# A nanobody against nucleoside-triphosphatase THEP1

The surface this nanobody covered on nucleoside-triphosphatase THEP1 from Metallosphaera sedula was built from several helices and their neighbouring loops, with hydrophobic side chains set among charged ones. All structures were computed rather than measured, as was every verdict on whether a mutation helped, hurt or left binding alone.

Target sequence: MQNSPWFKENPLRLFITGRPGVGKTTLIKGLVSELRELKIAGFYTEEVRERGERTGFLFVVIGDGSCPLASTKPIGKERVGRYFVVDSLTLLPQVKQRLEVADLVIMDEIGPMEKKIGDLWKLIQGVLSSNKPVVASVHRSMNIEGKRYELTPVNRDRVREDILNEIRRYFGTKQDTFSL

Starting nanobody: EVQLVESGGGLVQPGGSLRLSCAASGFTLENYRVSWVRQAPGKGLEWIGRIFAGGPTAYNPSLKSLVTISRDNSKNTLYLQMNSLRAEDTATYYCATIYYDFSGNTAREYWGQGTTVTVSS

Computed backbone of the complex, before any changes:
């Protein structure tokens, strides 16, 4: 089976980088809404704010609920900057199940917080070593092989369209793509 | 027990058409990406195309105009329609899928036994 489709396929790897607050999550959510014909699984990281001040993050499972990821309160043993990260994610089993049958995997973000959570990091590495197509936002510190797009305030629309075209070419859902 | 079984192969004349079937058991075909792959005598594996769980299809660009992949979820069966067949399409045709288990970070390939198509006058 060394010559199986599994080993010959170059899986889609599209990574979005950029400064915090540049709109990475907004772009990724827009992609998901544009690609409803696909079974999409994965997660978002959403900020928690109190009176305008960021106090933590939620782990949001696509098609499911959310749970705490990190907080300024000591909700776990590990830290990234001023945030304590959870020791484990209560929704990890749900995201694993959805990933097993997904056409496209969305991960927002692959970053230091996610790396501190051992079971989550193991899952991320398993997905990246698989043939599953992945679109992810990636923290600048992460050295992961894939096509990278640096998101800025002036290139958001172009990056979105480029990513959509790549996705649709891969899945054969756009008639004018030359690679079906 | 996960199983894929191809059928519908046989002898066909050049220019003819043939529809191959891939019956799945032990899993729900609709939940998995499934590929058609072929192997001509003395040659390596050639990917034909796939259907994704959501329904979109993708094809080898060199074969795109000649083949169509479809799925009947009520019969848990995948199809490969082939048209305008030529001698070079003589091959054993397989359906295959990858089953992922991210709890153990493992993946297993499942292949059918293959069905043989011979294009000859």
């Amino acid at each position: 089976m060394q010559n199986s489709p599994w080993f010959k396929e170059n899986p889609l790897r599209l990574f979005i980088t950029g400064r915090p607050g540049v709109g990475k999550t907004t772009l990724i959510k827009g992609l998901v809404s544009e690609l409803r014909e696909l079974k999409i699984a994965g997660f978002y990281t959403e900020e928690v704010r109190e009176r305008g001040e960021r106090t933590g993050f939620l782990f949001v499972v696509i098609g499911d609920g959310s749970c705490p990821l990190a907080s300024t309160k000591p909700i776990g043993k590990e830290r990234v900057g001023r945030y304590f990260v959870v020791d484990s994610l209560t929704l990890l089993p749900q995201v694993k199940q959805r990933l097993e049958v997904a056409d496209l995997v969305i991960m927002d973000e692959i970053g230091p917080m996610e790396k501190k959570i051992g079971d989550l990091w193991k899952l991320i590495q398993g997905v990246l070593s698989s043939n599953k197509p992945v679109v992810a936002s990636v923290h600048r510190s992460m050295n992961i092989e894939g096509k990278r797009y640096e998101l800025t305030p002036v290139n958001r629309d172009r990056v979105r369209e480029d990513i959509l075209n790549e996705i649709r070419r891969y899945f054969g859902t756009k008639q004018d793509t030359f690679s079906l | 027990e996960v199983q894929l079984v191809e059928s519908g192969g046989g002898l066909v004349q050049p220019g003819g058409s043939l529809r191959l079937s891939c019956a799945a058991s032990g899993f729900t075909l609709e939940n998995y990406r499934v590929s058609w792959v072929r192997q001509a005598p003395g040659k390596g594996l050639e990917w034909i195309g796939r259907i994704f769980a959501g329904g979109p299809t993708a094809y080898n660009p060199s074969l795109k105009s000649l083949v169509t992949i479809s799925r009947d979820n009520s019969k848990n069966t995948l199809y490969l329609q082939m048209n305008s067949l030529r001698a070079e399409d003589t091959a054993t045709y397989y359906c295959a899928t990858i089953y992922y288990d991210f709890s153990g970070n493992t993946a297993r390939e499942y292949w059918g036994q293959g069905t043989t198509v011979t294009v000859s006058s």

In the starting model, CDR1 lay against target K39 and V101, and CDR2 covered target D103, Y170 and F171. CDR3 reached the target helices carrying E100 and L123 and the loop around N131.

## The CDR2 and CDR3 footprint

The first variant combined P to A at position 56 with Y to R at position 100, and was predicted to weaken binding greatly. Binder P56 had rested on target L38 and T173, while Y100 lay against target S130 and K132 and hydrogen-bonded to the N131 backbone. Arginine beside K132 might be repelled, but the complex could not be modelled reliably and neither mutation was isolated.

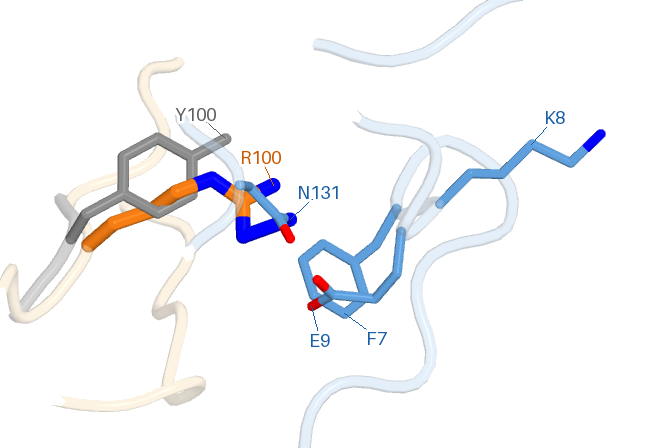
Y to R at position 100, with the old binder laid onto the new pose, the old side chain gray, the new one orange, and target F7, K8, E9 and N131 blue. The close-ups each come from a single predicted structure, whose polar contacts are dashed; the text follows the consensus of the predictions, so the two can differ.

S to F at position 103 with N to G at position 105 also scored far below the start. The serine had only grazed target K96 and E100, whereas the asparagine touched target G126 and hydrogen-bonded to the K122 backbone. No dependable pose emerged; losing that bond or putting a ring among charges could each have been costly.

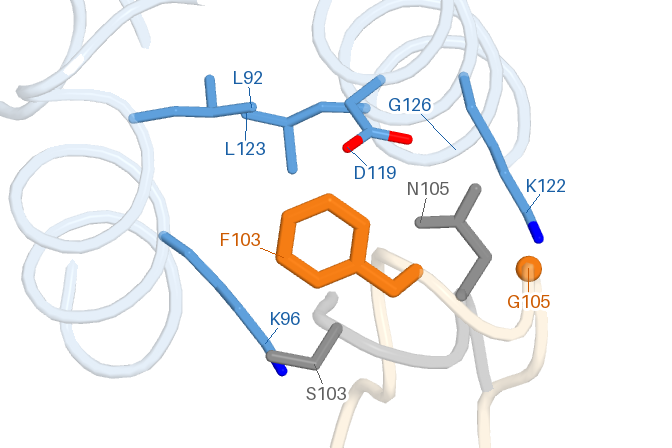
S to F at position 103 and N to G at position 105, with target K96, K122, L123 and G126.

A to K at position 58 with S to D at position 103 was expected to enhance affinity, and became the running best. Where alanine had merely brushed target F171, K58 formed a salt bridge with target E9, lay against Y170 and hydrogen-bonded to its backbone. Binder D103 paired with target K96. Either mutation may have outweighed the loss of binder F102's backbone bond to target E100 and a framework contact with target M1.

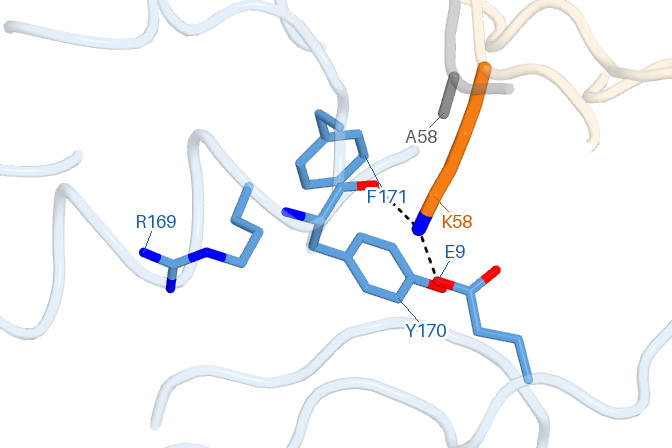
A to K at position 58, with target E9, R169, Y170 and F171.

## Around target Y170 and F171

With F to W at position 52, predicted binding improved slightly, and the tryptophan was carried forward. It kept phenylalanine's contacts with target D103, Y170 and F171 and added a hydrogen bond to the F171 backbone. The indole NH, a donor that phenylalanine lacks, plausibly explained the gain, although contacts elsewhere also shifted.

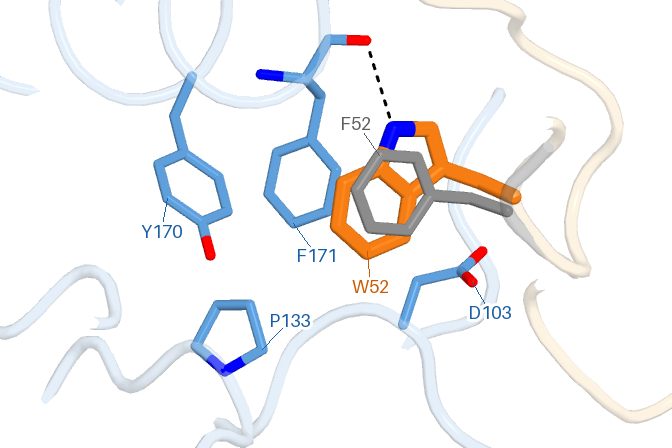
F to W at position 52, with target D103, P133, Y170 and F171.

For K to H at position 58 with E to L at position 109, the predicted effect was strongly negative. Histidine gave up target Y170 and bonded instead to the backbone of T173 and K174. Leucine lost glutamate's hydrogen bond to target S4 and contact with F7, meeting Q2 and L180. These new contacts near the target's termini were apparently poor substitutes.

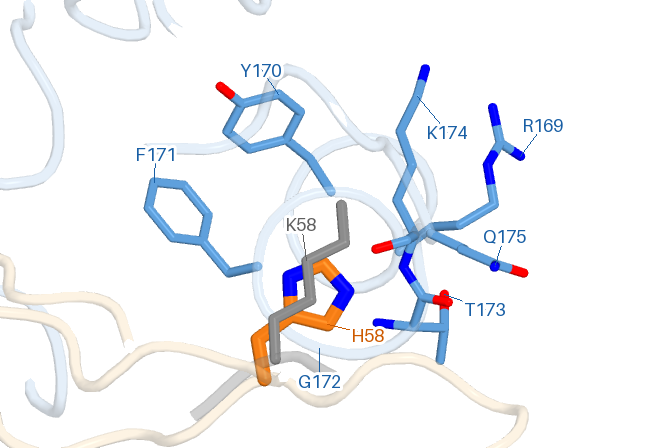
K to H at position 58, with target Y170, F171, G172, T173 and K174.

## CDR1 and the target's N131 loop

N to V at position 31 sharply reduced predicted binding and left the nanobody's placement uncertain. Asparagine had hydrogen-bonded to target K39 while touching V101. Valine's branched, nonpolar side chain cannot make that bond, which probably contributed.

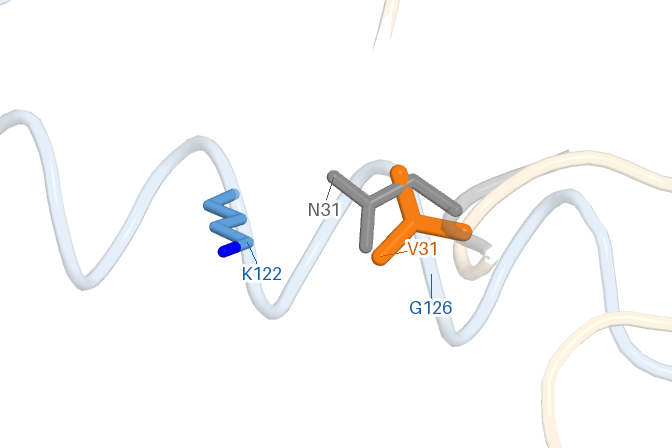
N to V at position 31, with the old binder laid onto the new pose and target K122 and G126 drawn.

I to V at position 98 left predicted binding essentially unchanged and was not kept. The shorter side chain lost its contact with target F7, while binder L45 picked that residue up, suggesting that this packing was replaceable.

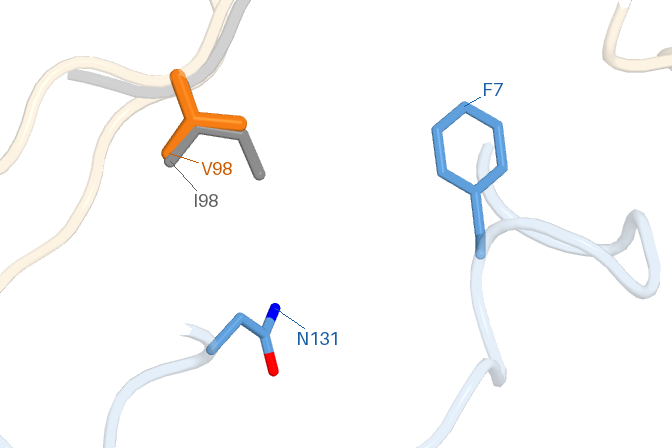
I to V at position 98, with target F7 and N131.

E to S at position 30 with Y to H at position 100 scored slightly above the running best and replaced it. Glutamate had hardly reached target K39, whereas S30 bonded to it through the binder backbone. Histidine retained tyrosine's hydrogen bond to target N131 and its contact with K132, but let go of S130. Next door, binder Y99 gained packing and a hydrogen bond with target E100. The smaller residues may have let the loops settle, though the credit could not be divided.

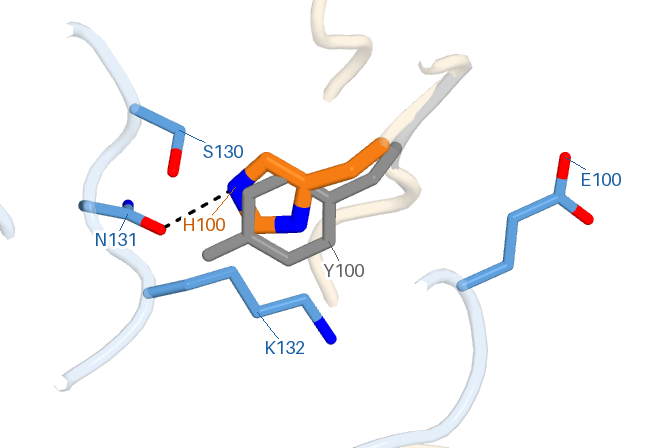
Y to H at position 100, with target E100, S130, N131 and K132.

N to E at position 31 was predicted to weaken binding. Glutamate still touched target V101 but lost the hydrogen bond to K39 and formed no salt bridge, perhaps because it was too long for the site. Binder Y99 also lost its hold on target E100.

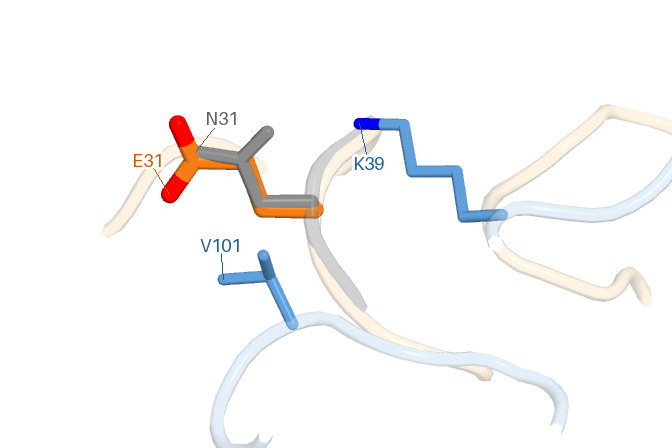
N to E at position 31, with target K39 and V101.

R to P at position 33 scored level with the running best, which stayed. Arginine's hydrogen bond to target N131 disappeared, and proline only skimmed target W6. The salt bridge from binder R50 to target E9 went too, so either both were dispensable or new framework contacts near the target's N terminus compensated.

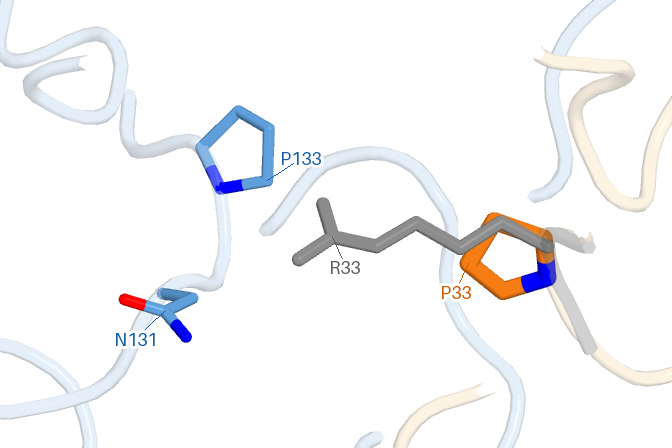
R to P at position 33, with target N131 and P133.

L to I at position 29 with N to D at position 31 had a neutral predicted effect and was not retained. Neither residue at position 29 engaged the target consistently. Aspartate, as short as asparagine, stayed on target V101 and formed a salt bridge with K39. Length and polarity therefore seemed to matter more here than charge.

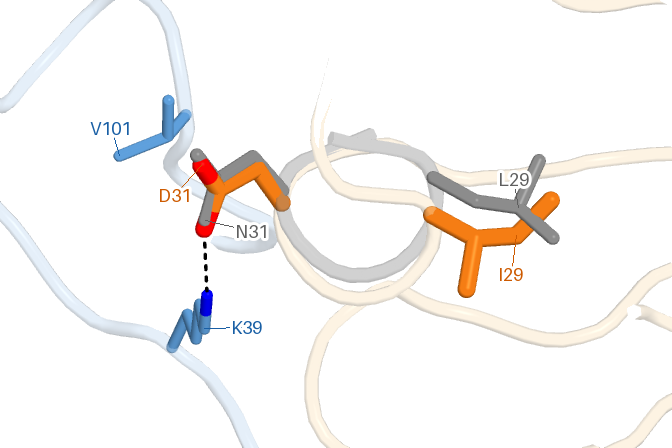
N to D at position 31 and L to I at position 29, with target K39 and V101.

## Packing surfaces of CDR2 and CDR3

R to V at position 33 with P to I at position 56 was expected to reduce affinity substantially. Valine exchanged the bond to target N131 for contact with F7, and isoleucine added target L38 and F171 to proline's E37 and T173. However, binder W52 lost its hydrogen bond to F171, and binder K58 its packing there. Isoleucine may have crowded these neighbours, though a cost from valine could not be excluded.

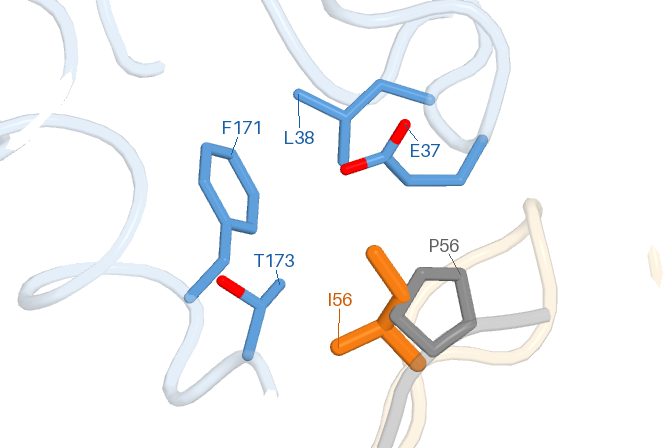
P to I at position 56, with target E37, L38, F171 and T173.

D to R at position 101 with F to K at position 102 scored far below the running best, with no trustworthy pose. Aspartate had sat near the like charge of target E100, so arginine looked chemically suitable. Phenylalanine, however, had nestled among target L99, E100, L123, G126, V127, S130 and K132. Putting a charge into that partly hydrophobic pocket probably overwhelmed any benefit, but neither mutation was tested alone.

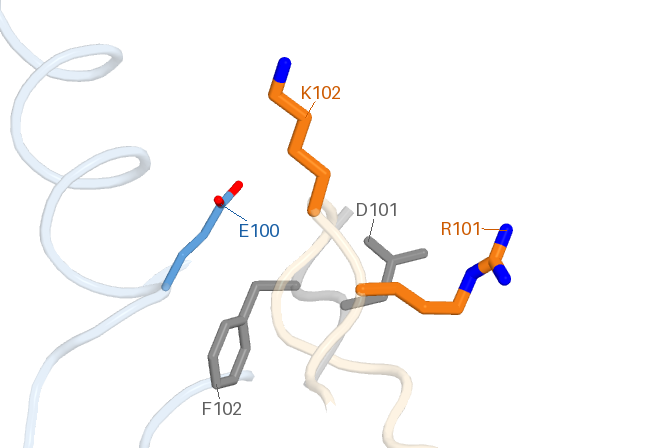
D to R at position 101 and F to K at position 102, with the old binder laid onto the new pose and target E100 drawn.

After W to I at position 52 with A to Y at position 53, predicted binding fell steeply and the docking became unreliable. Isoleucine could offer neither tryptophan's broad face to target Y170 and F171 nor its hydrogen bond. Alanine had sat against target K39 with its backbone bonded to target D103, possibly leaving no room for tyrosine.

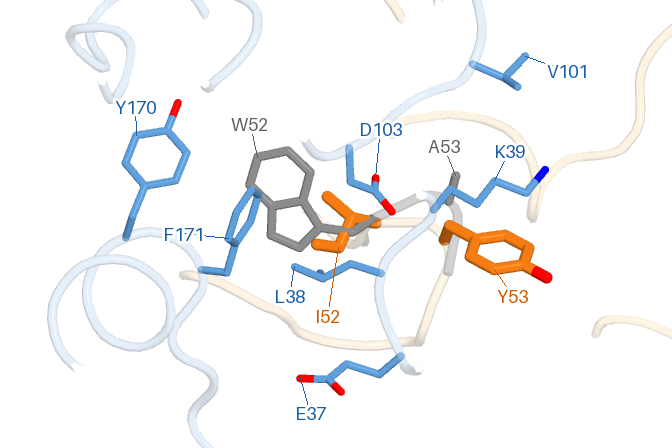
W to I at position 52 and A to Y at position 53, with target K39, D103, Y170 and F171.

N to M at position 31 with G to Y at position 54 was predicted to weaken binding severely, again without a credible pose. Methionine lacked the amide that had bonded to target K39. Glycine's backbone had hydrogen-bonded to target D103, a close approach that a large ring might obstruct.

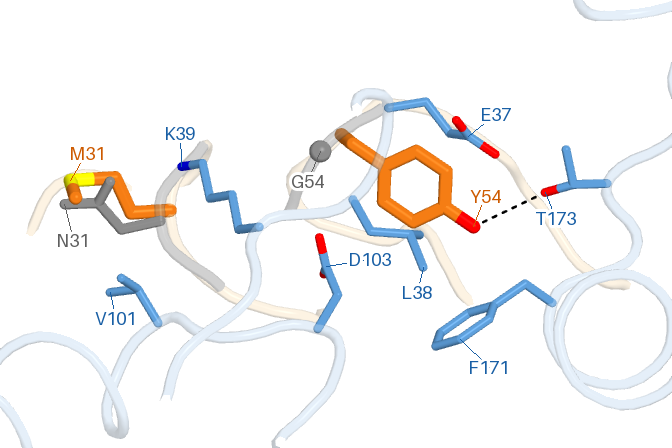
N to M at position 31 and G to Y at position 54, with target K39, V101, D103 and F171.

## The interface as a whole

The overall best design scored far above the start and had a confidently modelled interface. It carried E to S at position 30, F to W at position 52, A to K at position 58, Y to H at position 100 and S to D at position 103.

Final nanobody: EVQLVESGGGLVQPGGSLRLSCAASGFTLSNYRVSWVRQAPGKGLEWIGRIWAGGPTKYNPSLKSLVTISRDNSKNTLYLQMNSLRAEDTATYYCATIYHDFDGNTAREYWGQGTTVTVSS

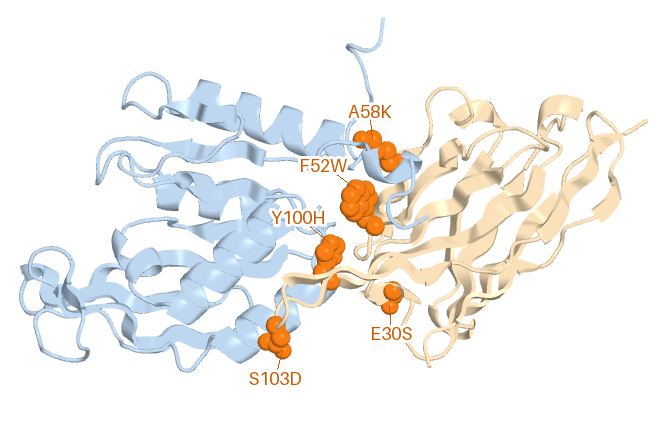
The final complex, with the target pale blue, the binder pale orange and side chains that differ from the start as orange spheres.

The predictions favored a binder with aromatic anchors: W52 against target Y170 and F171, and F102 in the pocket lined by target L99, L123 and V127. They also preferred a short polar residue, asparagine or aspartate, at binder position 31 facing target K39. Binder K58 and D103 helped as a pair, reaching target Y170 and K96 respectively, and binder S30 with H100 added a little more. Proline at binder position 33 and valine at 98 were tolerated.

The predictions argued against valine or glutamate at binder position 31. Less certainly, since the mutations came in pairs, they favored keeping P56 and avoiding bulk at positions 53 and 54, arginine at 100, and the loss of either aromatic anchor.